# A minibinder against a Nostoc Fe2OG dioxygenase domain

A site made of strand backbone and hydrophobic side chains poses a double problem: a binder must satisfy polar backbone groups while covering the greasy surface beside them. The target here was an Fe2OG dioxygenase domain-containing protein from Nostoc sphaeroides. Every structure and effect on binding described below was predicted by computation, not measured.

Target sequence: MELGFVKKRIEKFVDIKFNSVLANLYRDGSDSNGWHSDNEKELGENPIIASLSLGASRKFKLRNNRNGENIDLILENGSLLIMAGSTQTYWKHTVPKTRQNVSPRINLTYRVVNNLNP

Starting binder: NMFILLLPFVKSEDDEDEEGGEAVADDIRYEIEETESPEGKRQQRLILSDLESDEEEVITLDANEQKTFHV

Folding the sequences together gives this model.
């Protein structure tokens, strides 16, 4: 799968080149993504993450690792979320389950993965 | 320091444009449809369209599937 023209538009907007696109399907409200940070070693320090949401809106929550501060967002259809700076160091994020009847959502996460071919 | 930015970027095929170009890539459309694999499994098919070039790209995902693409 080649996501060339969307990837290029995102790259133009953020002025960096991504080398990885992760596609995730959320079939309905029972599908979720638990609390985590995108802090794998291969992403390096202060990764720039671009997350394109397609389909149903879903809640997206961030929580500060130190003081527990919460940020609540709604990732609406067609929206782009940019996370950068030290976000993955000091915050976790989640897409919680919901009992509401929601349609499918597909998320495309664009990242720079270092050392892909060790 | 944290940096988070959330903005409208593309439109679905069902989003008739209200006045004004609100999405950053307002010439890109998407559609999600349910399909069936040759083995009879339910799939979701993401269709992305570039209205300027007439290019299409299609991603098909099974339940619980995660796909990674390297460029």

The 71-residue binder paired its first strand with the target's backbone around L80 to A84. Its other strands covered the target's F5, L54 and I106, and its tail ran along the target's N19 to A23. All mutations were in the binder, and each mutant was compared with the baseline, the best design up to that point.

## The first strand and the central sheet

M2R+L46S+D50N scored far below the starting baseline. Arginine kept contact with the target's I71 and W91, but serine largely withdrew from the target's L54, I106 and L108, and asparagine gave up the salt bridge to its R9. Uncovering that hydrophobic patch was a plausible cost, though no mutation was tested alone.

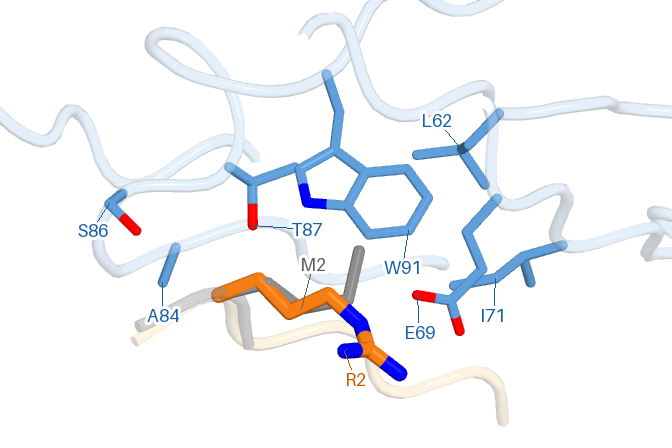
M2R near the target's I71, T87 and W91, with the old side chain gray, the new one orange and target residues blue. Here and below, any dashes link polar atoms that lie close in one sampled model; the text goes by what most predictions agree on, which may be fewer bonds.

F9W+D15N+Y30A was predicted to bind worse. Tryptophan kept most of phenylalanine's contacts but lost the target's L52. Alanine surrendered tyrosine's packing on the target's L54 and its hydrogen bond to the G55 backbone, while position 15 had hardly been in contact.

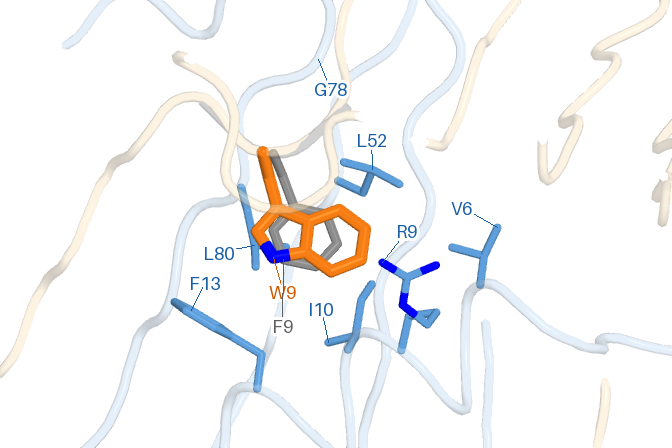
F9W among the target's R9, I10, F13, L52 and L80.

M2F+Y30F+F69V scored above the baseline and replaced it. The binder's F2 retained the target's I71 and W91 and added T87. Its F30, lacking a hydroxyl, lost the bond to the target's G55 but lay against L54, N77 and G78. Valine shed the old ring's packing and shifted its backbone pairing from the target's V21 to A23. The new rings may have suited their largely nonpolar surroundings, but the gain belonged to the whole set.

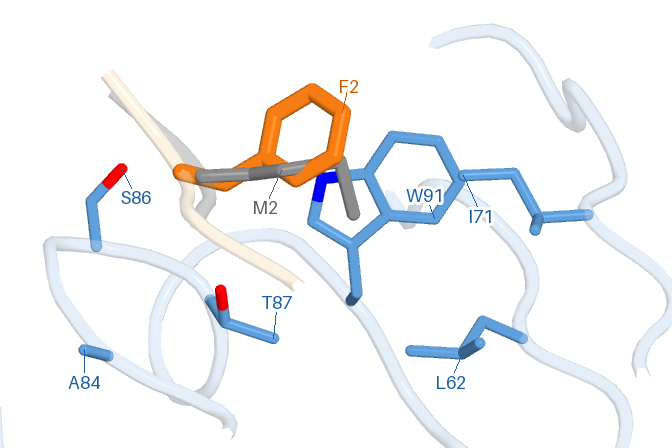
M2F beside the target's I71, T87 and W91.

## The outer loops and the tail

The predicted effect of L48I+V69T+V71A was negative. Isoleucine still covered the target's F5 and V6 and added L3. The tail changed more: threonine lost the backbone pairing with the target's A23, and alanine lost both pairing and packing at its V21, suggesting a looser attachment.

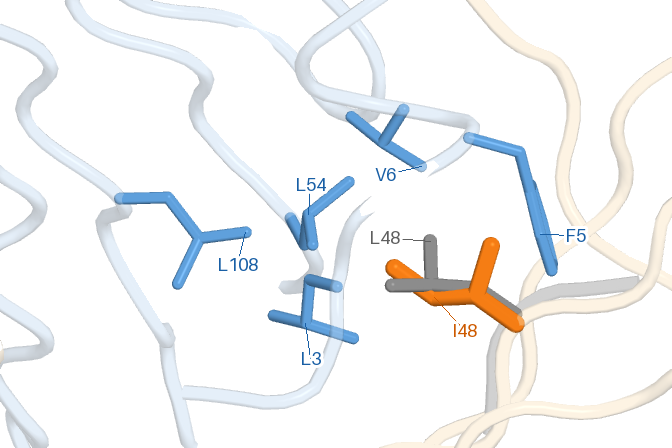
L48I against the target's L3, F5 and V6.

N1Y+A25L+Q66V was expected to be a much weaker binder. Tyrosine preserved the backbone bonds to the target's S86, and leucine touched its R9 as alanine had. Valine, with no side-chain amide, lost the hydrogen bond to the target's S32 backbone and moved from D31 to L22. The binder's F9 also lost the target's R9, so the cost may have been spread out.

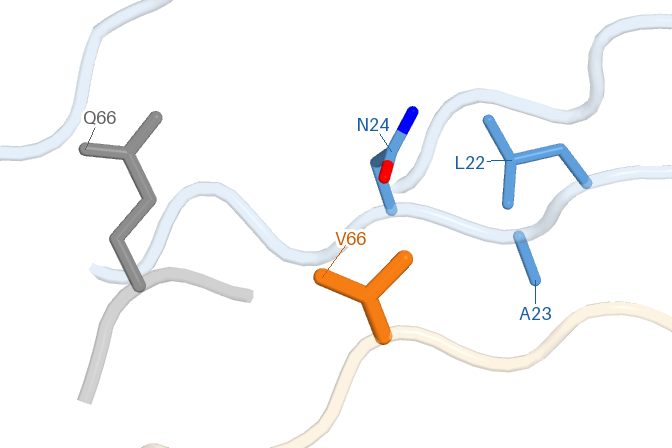
Q66V near the target's L22, A23 and N24, with the old binder laid onto the new pose.

L7A+E55S+H70R was predicted to bind better and became the baseline. Alanine kept the backbone pairing with the target's L80 while giving up packing on F13 and L80. Serine still touched the target's F5, with one negative charge removed. Arginine stayed on the target's L22 and added a hydrogen bond to S20, despite lying near the like-charged R111. That bond may have helped, but no mutant isolated it.

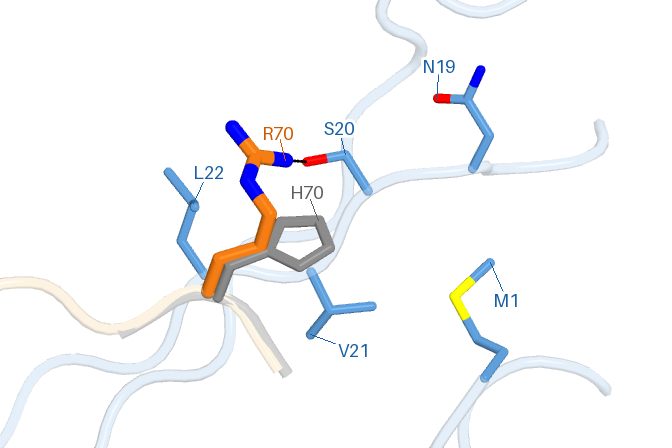
H70R beside the target's S20 and L22.

## Side chains along the strands

I4L+A25L+Q44Y was inferior by the score. The binder's L4 reached beyond the target's L62 to I71 and M83, and tyrosine added the target's R27. As in the earlier mutant containing A25L, the binder's F9 lost the target's R9 and its I28 lost the target's V6. Leucine at 25 may therefore have disturbed its neighbours.

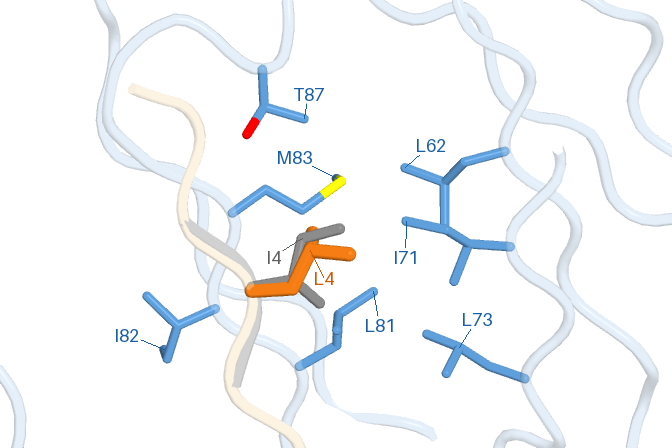
I4L among the target's L62, I71 and M83.

A7G+F30W+A63K scored far below the baseline. Glycine lost the backbone pairing with the target's L80, perhaps because its flexibility suits a strand poorly. Tryptophan exchanged the target's G78 for G55, and lysine remained peripheral. The binder's N-terminus also rearranged, with its F2 leaving the target's I71.

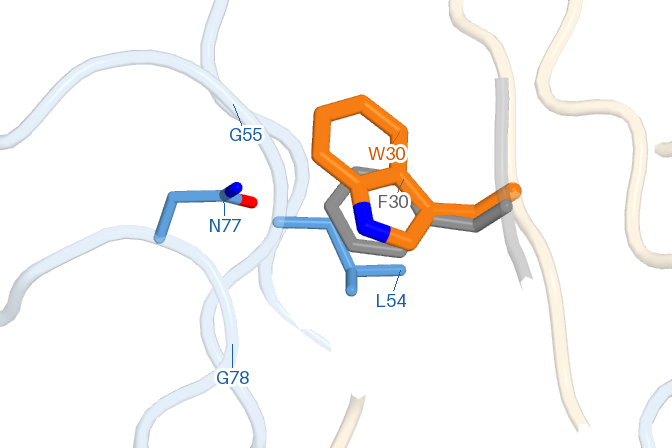
F30W near the target's L54, G55, N77 and G78.

Q44W+L48F+Q66W was expected to be a weaker binder. The binder's W44 added the target's R27, and its F48 extended to the target's L52, L54 and L108. Tryptophan at 66 lost the bond to the target's S32 backbone, as valine had. Wider aromatic coverage did not make this combination more favorable.

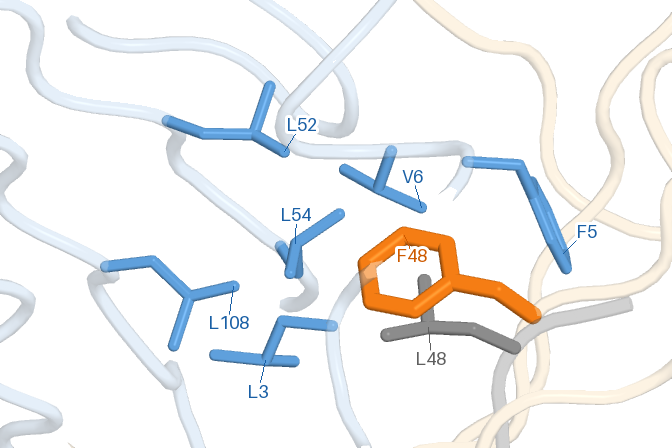
L48F among the target's F5, V6, L52, L54 and L108.

For A7S+K67P+R70L, the predicted effect was strongly negative. Serine bonded to the target's E76 but, like glycine, lost the pairing with L80. Leucine traded the bond to the target's S20 for packing on L3, V21 and A23 and a backbone pairing with V21, while proline made little contact. The shared loss at position 7 suggested that alanine held the strand in place better than serine or glycine.

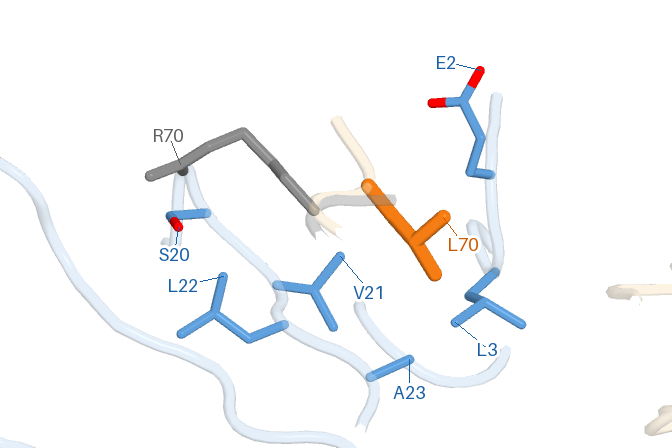
R70L near the target's L3, S20, V21 and A23.

## The first strand and the target's helix face

L5W+L6K+K67N was predicted to bind far worse. Tryptophan added packing on the target's L80 and I82, and asparagine paired with its L25 backbone. Lysine formed a salt bridge to the target's E76 but lost L81. An exposed salt bridge may have been poor compensation for leucine's hydrophobic fit.

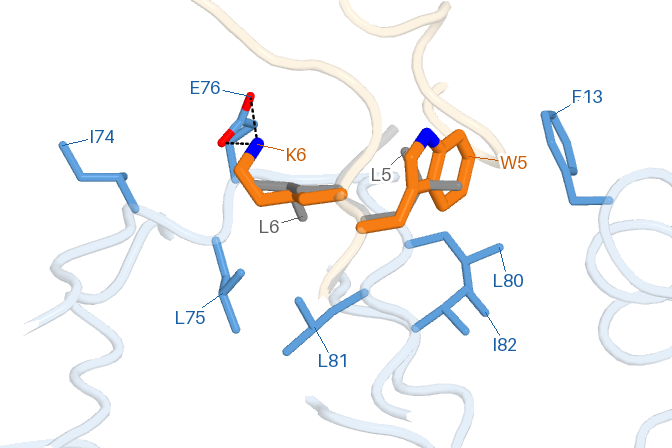
L6K and L5W near the target's F13, L75, E76, L80, L81 and I82.

L5R+F9M+D26W was greatly inferior by the score. Arginine retained leucine's contacts but placed a charge beside the target's F13. Methionine lost the target's R9, I10 and L52, while the new tryptophan settled on R9, I10 and L80. The binder's D27 also lost its salt bridge to the target's R9. A ring arriving from position 26 apparently could not make up for these changes.

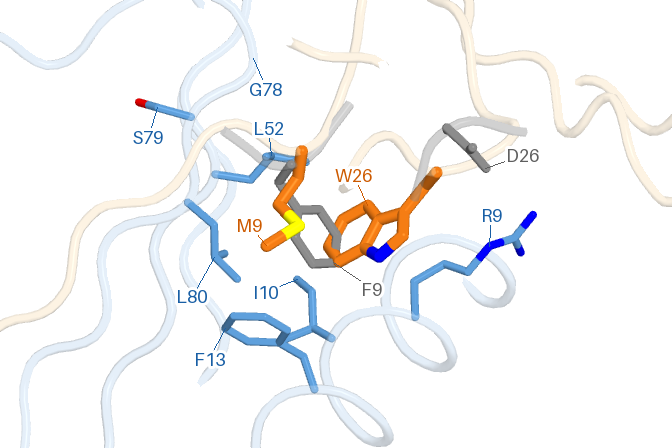
F9M and D26W near the target's R9, I10, F13 and L80.

F3Y+F9W+Q44E also scored far below the baseline. Tyrosine lost the target's I82 and touched G85 instead. Tryptophan this time kept all of phenylalanine's partners, and glutamate kept glutamine's. These modest contact changes did not explain so large a drop.

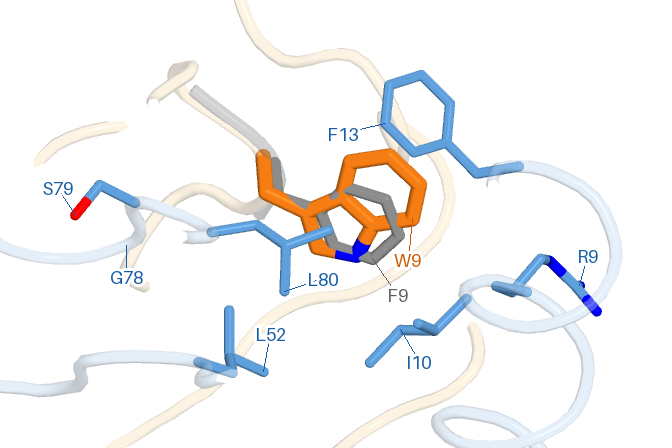
F9W among the target's R9, I10, F13, L52 and L80.

The predicted effect of I4A+A7L+D62E was strongly negative. Alanine at 4 only grazed the target's L62, probably leaving a gap. Restoring leucine at 7 recovered packing on the target's F13 and L80, but the binder's L5 lost the target's F13. Position 62 stayed marginal.

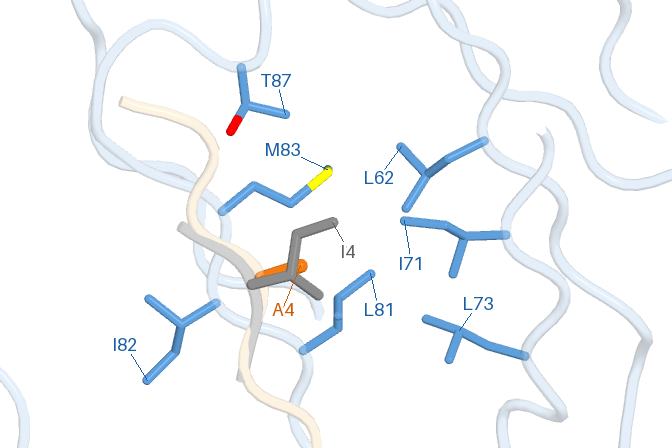
I4A near the target's L62, L81, I82 and M83.

## Backbone pairing in the tail and first loop

Q44M+D50N+T68H scored about level with the baseline, which was kept. Methionine and asparagine preserved the existing packing, and in this baseline the binder's D50 already lacked its salt bridge. Histidine exchanged threonine's hydrogen bond to the target's N24 for backbone pairing with A23. The tail shifted register, apparently replacing what it lost.

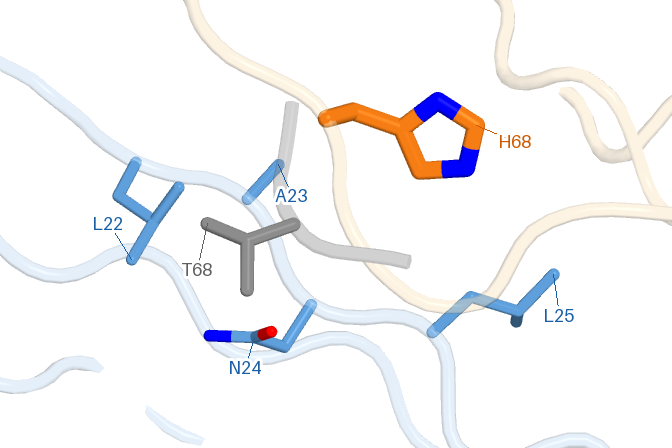
T68H along the target's L22, A23 and N24.

L6V+V10N+V71D was expected to be a much weaker binder. The shorter valine only brushed the target's L75 and L81, and asparagine lost its predecessor's backbone pairing with the target's G78. Aspartate paired with the target's N19 instead of V21. Weaker anchoring in and just after the first strand was a plausible cause.

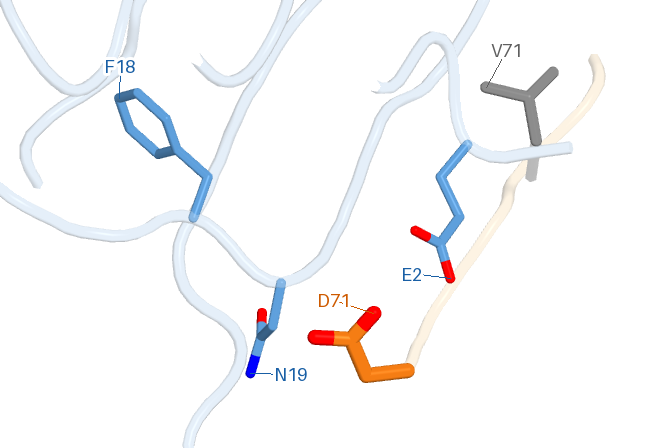
V71D near the target's F18 and N19, with the old binder laid onto the new pose.

## What the predictions favor at this site

The best design carried M2F+Y30F+F69V and L7A+E55S+H70R. It scored above the starting binder, and its interface was predicted with confidence.

Final binder: NFFILLAPFVKSEDDEDEEGGEAVADDIRFEIEETESPEGKRQQRLILSDLESDSEEVITLDANEQKTVRV

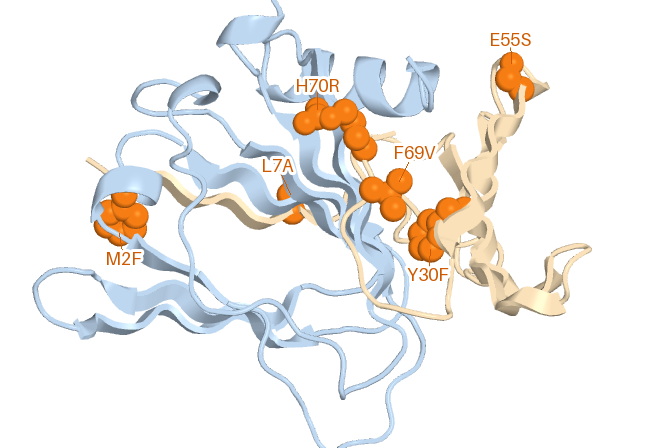
The whole final complex, with the target pale blue, the binder pale orange and side chains that differ from the start as orange spheres.

Because mutations came in groups, single-position preferences remained inferences. The predictions favored continuous backbone pairing from binder positions 1 to 10, with phenylalanine at 2 and 3, isoleucine at 4, leucine at 5 and 6, and alanine at 7. They favored phenylalanine at 9 against the target's I10, F13 and L52, and at 30 beside its L54. Aliphatic side chains at binder positions 28, 32, 46, 48 and 61 covered the target's F5, V6, L54 and I106. Near the tail, the favored design used the binder's Q66 and R70 for hydrogen bonds, and valines at 69 and 71 for backbone pairing.

The predictions disfavored combinations that put charges on the first strand, shortened its hydrophobic anchors at 4 and 6, placed glycine or serine at 7, or enlarged position 25. Extra bulk was no dependable route to better predicted binding: every mutant that introduced tryptophan scored below its baseline.